The binder, a nanobody, covers a surface of a Flavobacterium N-acetyltransferase made up of a helix, the strand and loop leading into it, a neighboring glycine-rich loop and the C-terminal tail. All structures and binding outcomes here are computed, not measured.

Target sequence: MSTAKDTTFNVNEQQSRYELHVGEHTAIIDYIKKDDVLFMNHTEAPQALRGTGAAKKLVENALQHAANRGYKVVPNCSYVAKYITEHPEWQAVLADKTAM

Starting design: QVQLVESGGGSAQPGGSLRLSCAVSGSTSSIIFVGWFRQAPGKQRELVARIYAAGDFPNYADSVKGRFTISRDNGWNTVYLQSNSLKPEDSAVYYCNVVLDTGDEMDVDNYWGQGTQVTVSS

Here is the predicted structure of the unmutated complex.
């Protein structure tokens, strides 16, 4: 991909979101953290990043960060929910009913 | 294609209960979410409760936590909303919703039922 060389993943704790910066564009996952559970409530990507693999990269990095930190995820936004549906290997990161 | 038919709406007294049902027909292999939204006159449609299918766990709006329970049958052919401790502010048209995976990177398909009225007397 022609945009990969300017790609930076960032955990923005002050704004409670994951960010993937690709050149001048930014894709995000907004979350609310309660204890060790991340409620991923909104995913947004500029149209310029559609079809480039950026959203996949953002979600993969976000889920990996959550797993490394021992967090559990509630995927309230459709893209993260869709991604985990399509990639069942990530089901272990999902919160259980008691965290809801 | 998914078809949704709600039932179980009606009138209730404050503190009463209603059980809503949604018959889901069509392919269920691509379901991401099934759930319930509601819309009162002059307000935007809002989430009430939904199940994330892959994780089989519910999520509730704060306004209904502890009072409403969403459930489904084993085959995802019926989705239920048990609505307890009803309040006048719960009065709305309740819509069944199914969100399907389209295969496109960022897109999903939303399907909506016709709606069923819930009226809680003041």

Numbering is sequential along each chain and follows no antibody scheme. Substitutions are always in the binder, and target residues are identified as such. Initially, CDR1 rests on the helix at target A81 and K82, CDR2 reaches target P75, N76 and the tail, and the acidic CDR3 lies between target R50 and K82. Each design is built on and compared with the incumbent, the best design so far.

When E105L and M106E in CDR3 are modeled, the complex is destabilized. L105 lies against target K56, Y79, K82 and Y83, while E106 takes over E105's hydrogen bond to the target G51 backbone. Burying a carboxylate against target Y79, where methionine sat, may be costly.

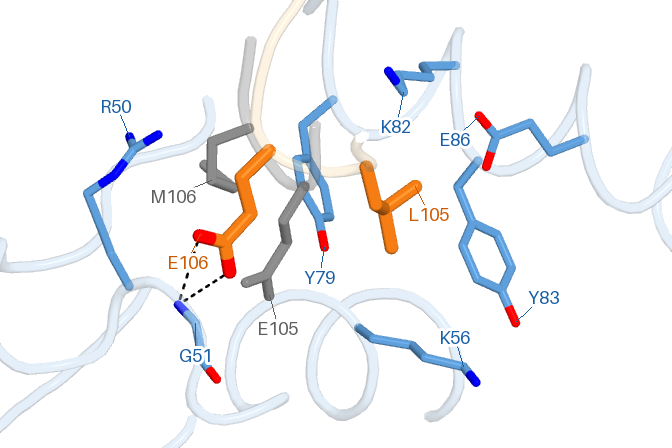
E105L and M106E near target R50, G51, Y79 and K82, with old side chains gray, new ones orange and target residues blue. Here and below, any dashes link polar atoms that lie close in one sampled model; the discussion ignores those that don't recur across predictions.

Against the incumbent, Y52F in CDR2 and G103M in CDR3 are predicted to make a better binder. F52 gives up tyrosine's hydrogen bond to the target A81 backbone, keeps contact with target P75, A81 and L94, and adds target I84. This nonpolar patch plausibly suits a ring without a hydroxyl. M103 makes no lasting contact, although its contribution cannot be separated. Both substitutions are carried forward.

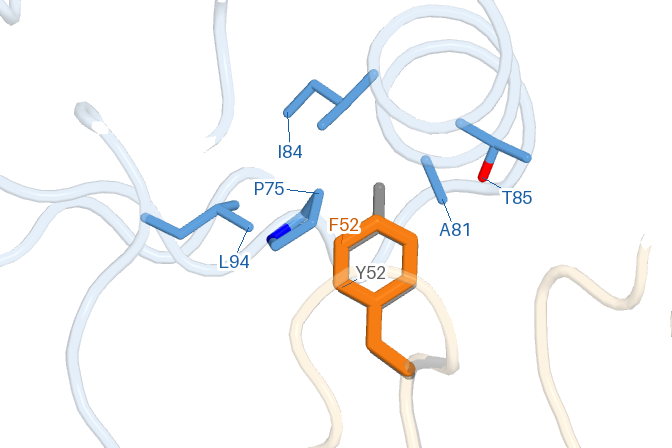
Y52F with target P75, A81, I84 and L94.

I32L in CDR1 with D101L in CDR3 greatly weakens predicted binding. L32 shifts from target K82 and T85 toward target S78. L101 still touches target K82 but cannot form aspartate's salt bridge, and removing the charge beside target E86 apparently does not compensate.

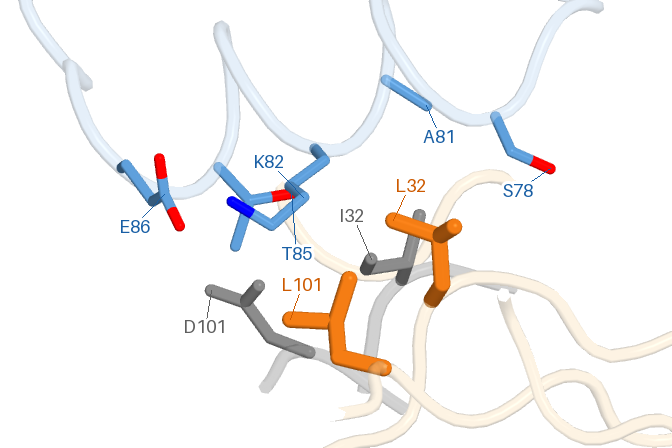
I32L and D101L with target S78, A81, K82, T85 and E86.

Modeling F57Y in CDR2 with D101S destabilizes the complex. Y57 exchanges target L94 for V74 and A95. S101 hydrogen bonds to target K82 and E86, but these neutral bonds may be worth less than the salt bridge they replace.

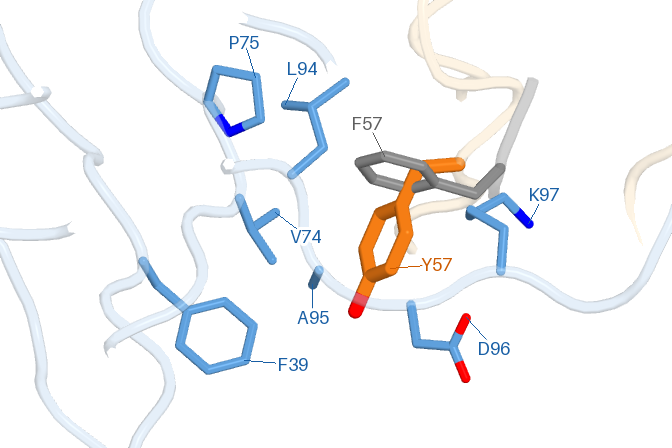
F57Y with target V74, L94, A95 and K97.

I31D in CDR1 and D104G in CDR3 are predicted to leave a much poorer binder than the incumbent, with no reliable placement on the target. I31 only grazed target T85, and D104 bonded to target K82 through its backbone, which glycine retains. These contacts do not explain the loss, though glycine could loosen the loop.

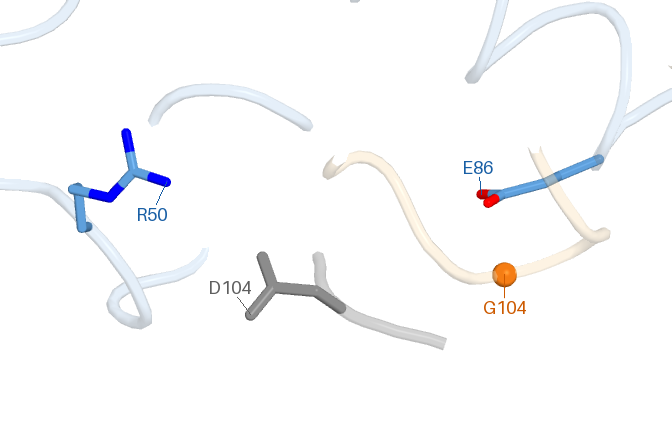
D104G overlaid on the incumbent's pose, with target R50 and E86.

P58L in CDR2 with E105R sharply reduces predicted binding, and the binding mode becomes uncertain. P58 hardly met target M100 but may constrain its loop. Arginine at 105 reverses the charge near target R50, K56 and K82, where repulsion is plausible.

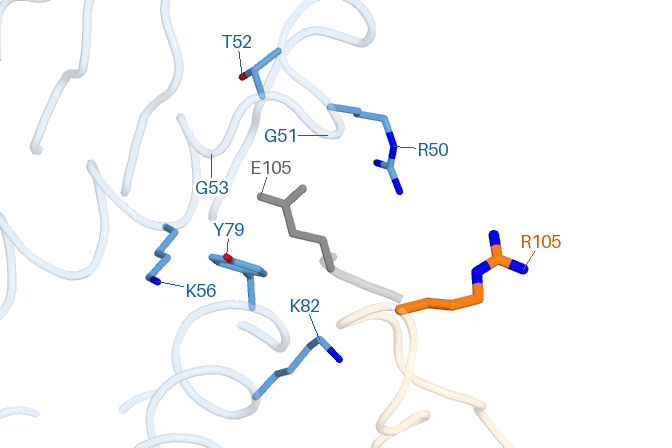
E105R overlaid on the incumbent's pose, with target R50, G51, K56 and K82.

With E105N and M106I modeled, the complex is less stable. A backbone hydrogen bond between N105 and target Y79 replaces the bond to target G51. The branched I106 keeps target R50 but loses A55 and Y79, and binder D107 loses its backbone bond to target K82, suggesting that CDR3 sits less snugly.

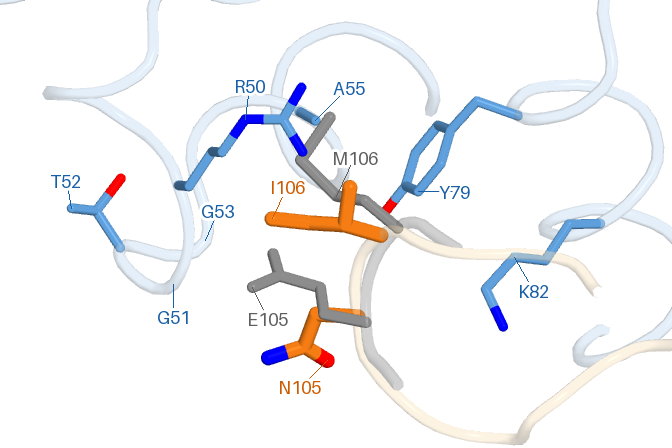
E105N and M106I with target R50, G51, A55 and Y79.

Relative to the incumbent, R50K and N59S in CDR2 are expected to give a far poorer binder. K50 preserves the hydrogen bond to the target N76 backbone, and S59 bonds to that residue too. However, binder I32, F33 and F52 each lose contact with part of the helix, so the shorter side chains may alter how the nanobody sits.

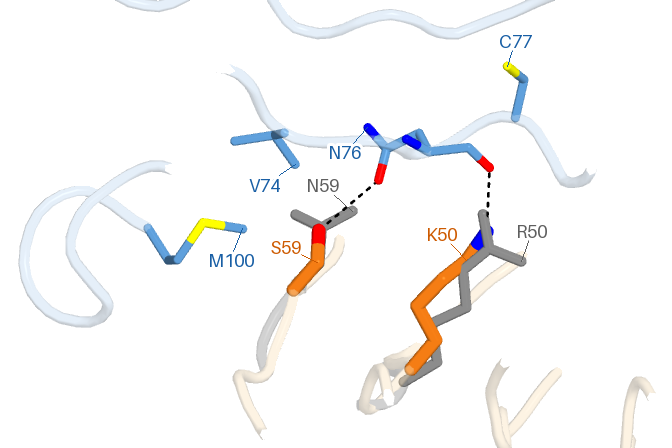
R50K and N59S with target V74, N76 and M100.

F52R with E105I greatly weakens computed binding and leaves no dependable pose. Arginine would bring charge into the nonpolar patch around target P75, I84 and L94, while isoleucine lacks a side chain able to hydrogen bond to target G51. Either could be responsible.

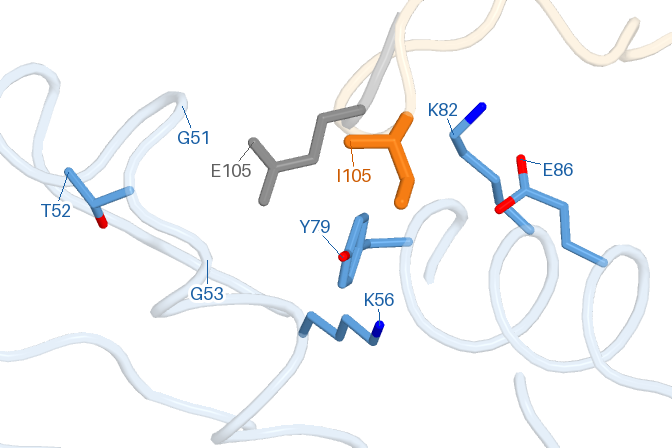
E105I overlaid on the incumbent's pose, with target G51, K56, Y79 and K82.

When F52P and F57I are modeled, the complex is essentially unaffected, and the incumbent stays. P52 only brushes target P75, abandoning most of the ring's contacts. Meanwhile I57 meets target V74, A95, D96 and M100, and binder F33 gains target N76, C77 and S78. This redistributed packing may offset the loss.

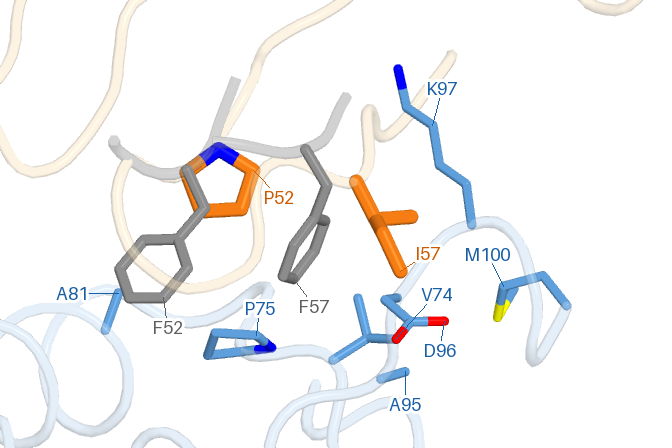
F52P and F57I with target V74, P75, A81, A95 and M100.

Against the incumbent, F57Q and M106Y are predicted to make a much poorer binder, whose position cannot be assigned with confidence. Glutamine replaces a hydrophobic ring against target L94 and K97. Tyrosine may fit less readily than flexible methionine among target R50, A55 and Y79.

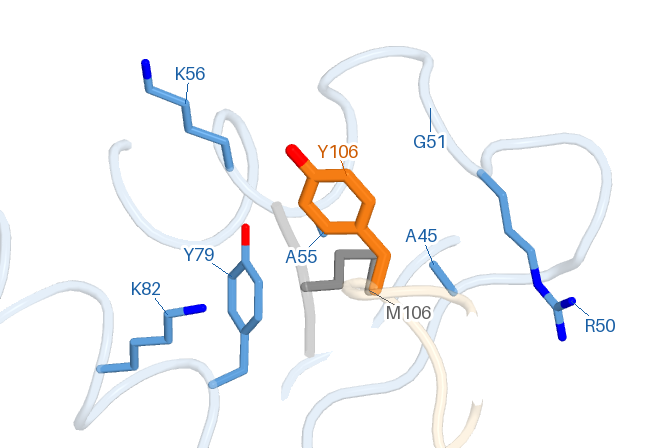
M106Y with target A45, R50, A55 and Y79.

R50H with F57K strongly impairs predicted binding, and no convincing pose emerges. Histidine may be too short to reach the target N76 backbone, and lysine at 57 would place a positive charge beside target K97.

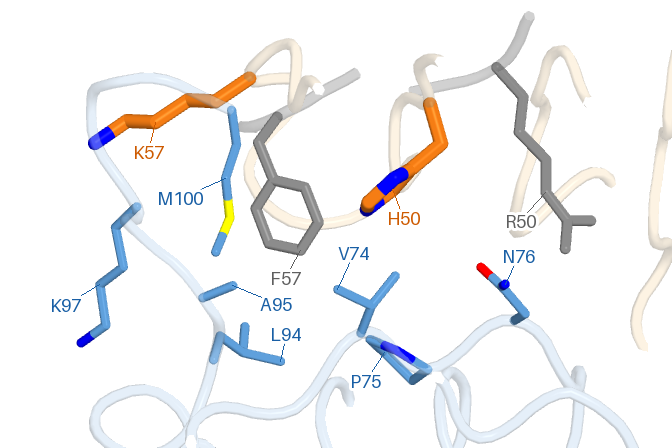
R50H and F57K with target N76, L94, K97 and M100.

Modeling R50F with D107N in CDR3 severely destabilizes the complex, leaving its geometry unresolved. Phenylalanine cannot donate binder R50's hydrogen bond to target N76, and neutral asparagine cannot form D107's salt bridge with target R50. Polar anchors in separate loops are thus removed together.

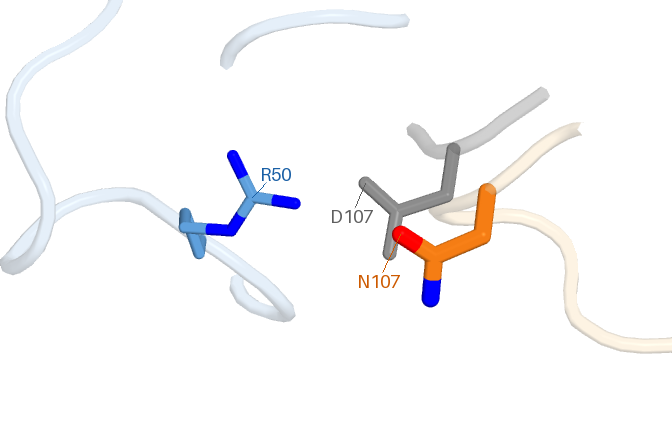
D107N overlaid on the incumbent's pose, with target R50.

P58Y and D107Y are predicted to leave the binder far poorer than the incumbent, again without a trustworthy pose. The charge facing target R50 is lost here too, which is consistent with a role for that salt bridge. Replacing proline, whose own contact was marginal, may also reshape CDR2.

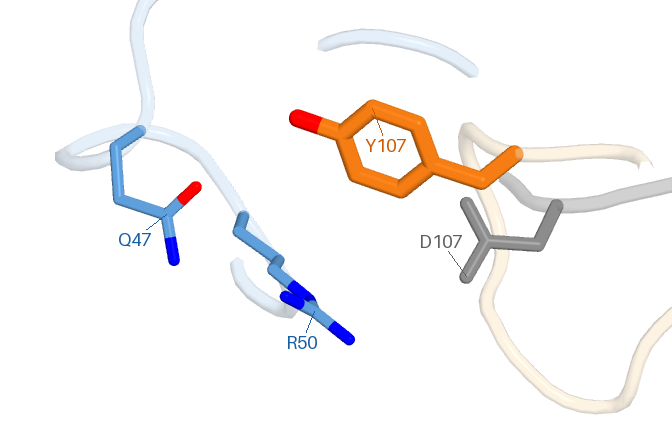
D107Y with target Q47 and R50.

E105D with M106F weakens predicted binding. F106 keeps methionine's partners and adds target A45 and L49, but the shorter D105 loses the bond to target G51 and only skims nearby residues. Retaining the charge and broadening the packing are apparently not enough.

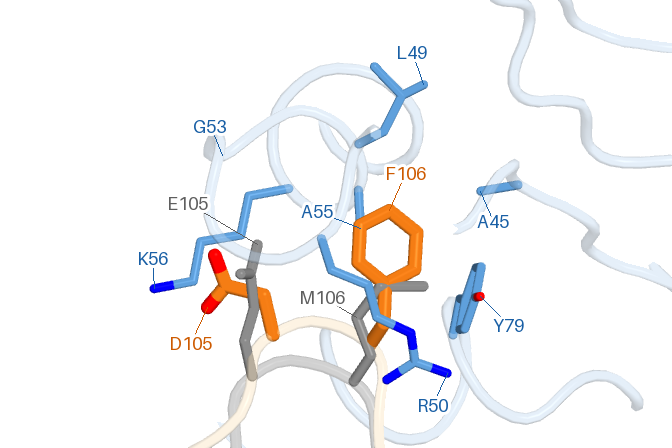
E105D and M106F with target A45, L49, R50, A55 and Y79.

When A54I in CDR2 and M106I are modeled, the complex is strongly destabilized. This time I106 retains target R50, A55 and Y79. Whereas A54 sat lightly by target T85 and Q91, I54 presses on target P88 and Q91, and binder F52 loses target I84 and L94. The added bulk may lift CDR2 off the nonpolar patch.

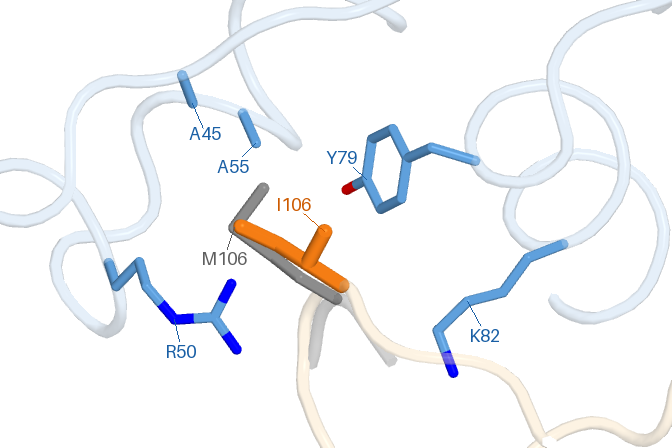
M106I with target A45, R50, A55 and Y79.

Compared with the incumbent, F33I in CDR1 and E105L are expected to yield a much poorer binder, with no well-defined pose. The ring against target A81 and the hydrogen bond from position 105 to target G51 are both removed. E105L cost less in its earlier pairing, which points tentatively to F33I, although the backgrounds differ.

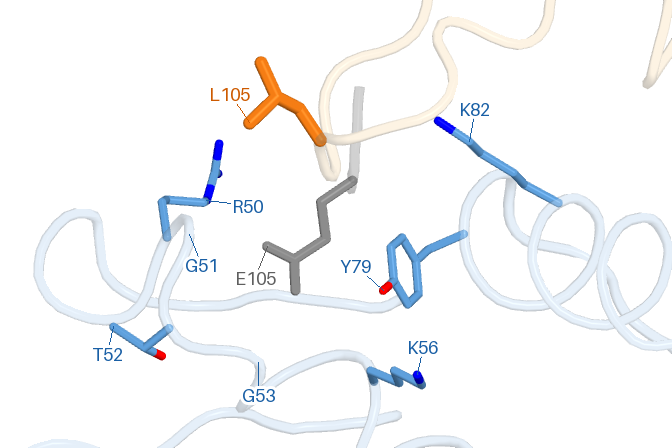
E105L with target G51, K56, Y79 and K82.

G55N with N59R, both in CDR2, strengthens predicted binding. N55 rests on target L94, which glycine scarcely reached. R59 turns a marginal contact with target N76 into a hydrogen bond and packing, while binder F57 moves from target L94 toward A95 and D96. The longer side chains probably fill gaps at the edge of the interface, although neither is tested alone. This design becomes the incumbent.

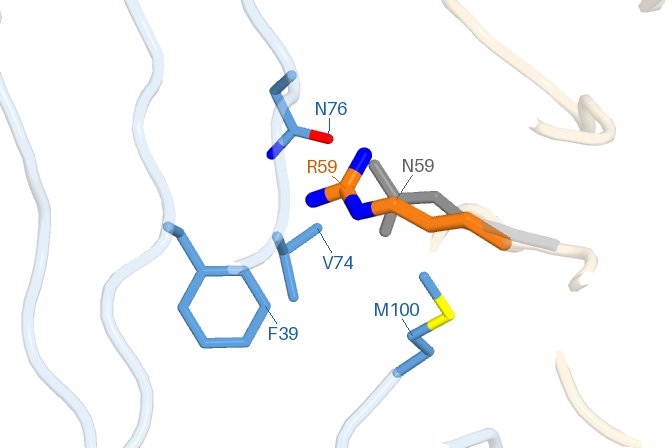
N59R with target F39, V74, N76 and M100.

With P58V and D104W modeled, the complex is destabilized. V58, like proline, makes only glancing contact with the target's tail, and W104 keeps the backbone bond to target K82. The contacts offer no clear explanation, though loop shape or the lost negative charge could matter.

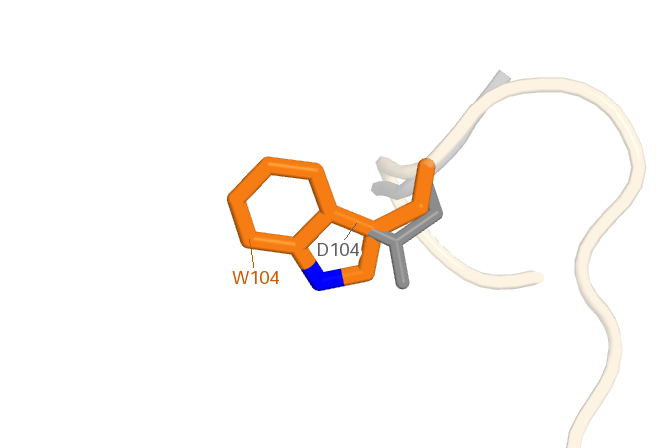
D104W, with no target residue near enough to be drawn.

The best design overall carries Y52F, G55N, N59R and G103M. It is predicted to bind far better than the starting design, and its interface is modeled with confidence.

Final design: QVQLVESGGGSAQPGGSLRLSCAVSGSTSSIIFVGWFRQAPGKQRELVARIFAANDFPRYADSVKGRFTISRDNGWNTVYLQSNSLKPEDSAVYYCNVVLDTMDEMDVDNYWGQGTQVTVSS

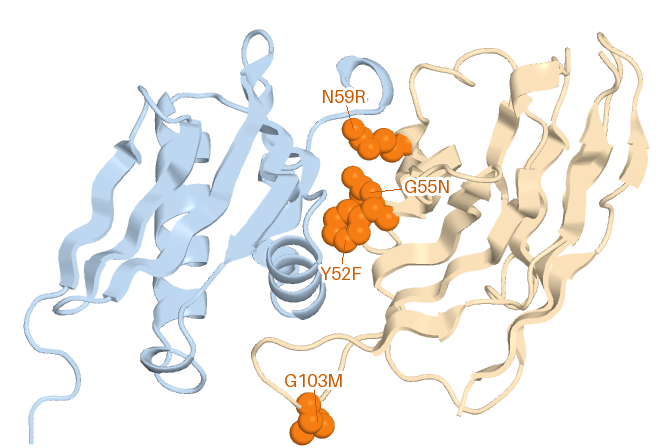
The whole final complex, with the target pale blue, the binder pale orange and side chains that differ from the start as orange spheres.

Because substitutions came in pairs, preferences at single positions remain inferences. In CDR2, the predictions favor nonpolar side chains at binder positions 52 and 57, facing target P75, A81, I84 and the tail. Phenylalanine serves at both, though proline with isoleucine does about as well. They also favor long hydrogen-bond donors, R50 and R59, toward target N76, a small residue at 54, asparagine at 55 and proline at 58. In CDR1, I32 and F33 supply hydrophobic contact with the helix.

In CDR3, the predictions favor aspartates at 101 and 107 to pair with target K82 and R50, respectively, and flexible methionine at 106 against target A55 and Y79. E105 is best retained, since every design replacing it fares worse, although its bond to target G51 is not among the final contacts. The changes to avoid are charge at 52 or 57, bulk at 54, loss of the CDR3 acids, and replacement of binder R50, P58 or D104, even where the side chain appears to touch little.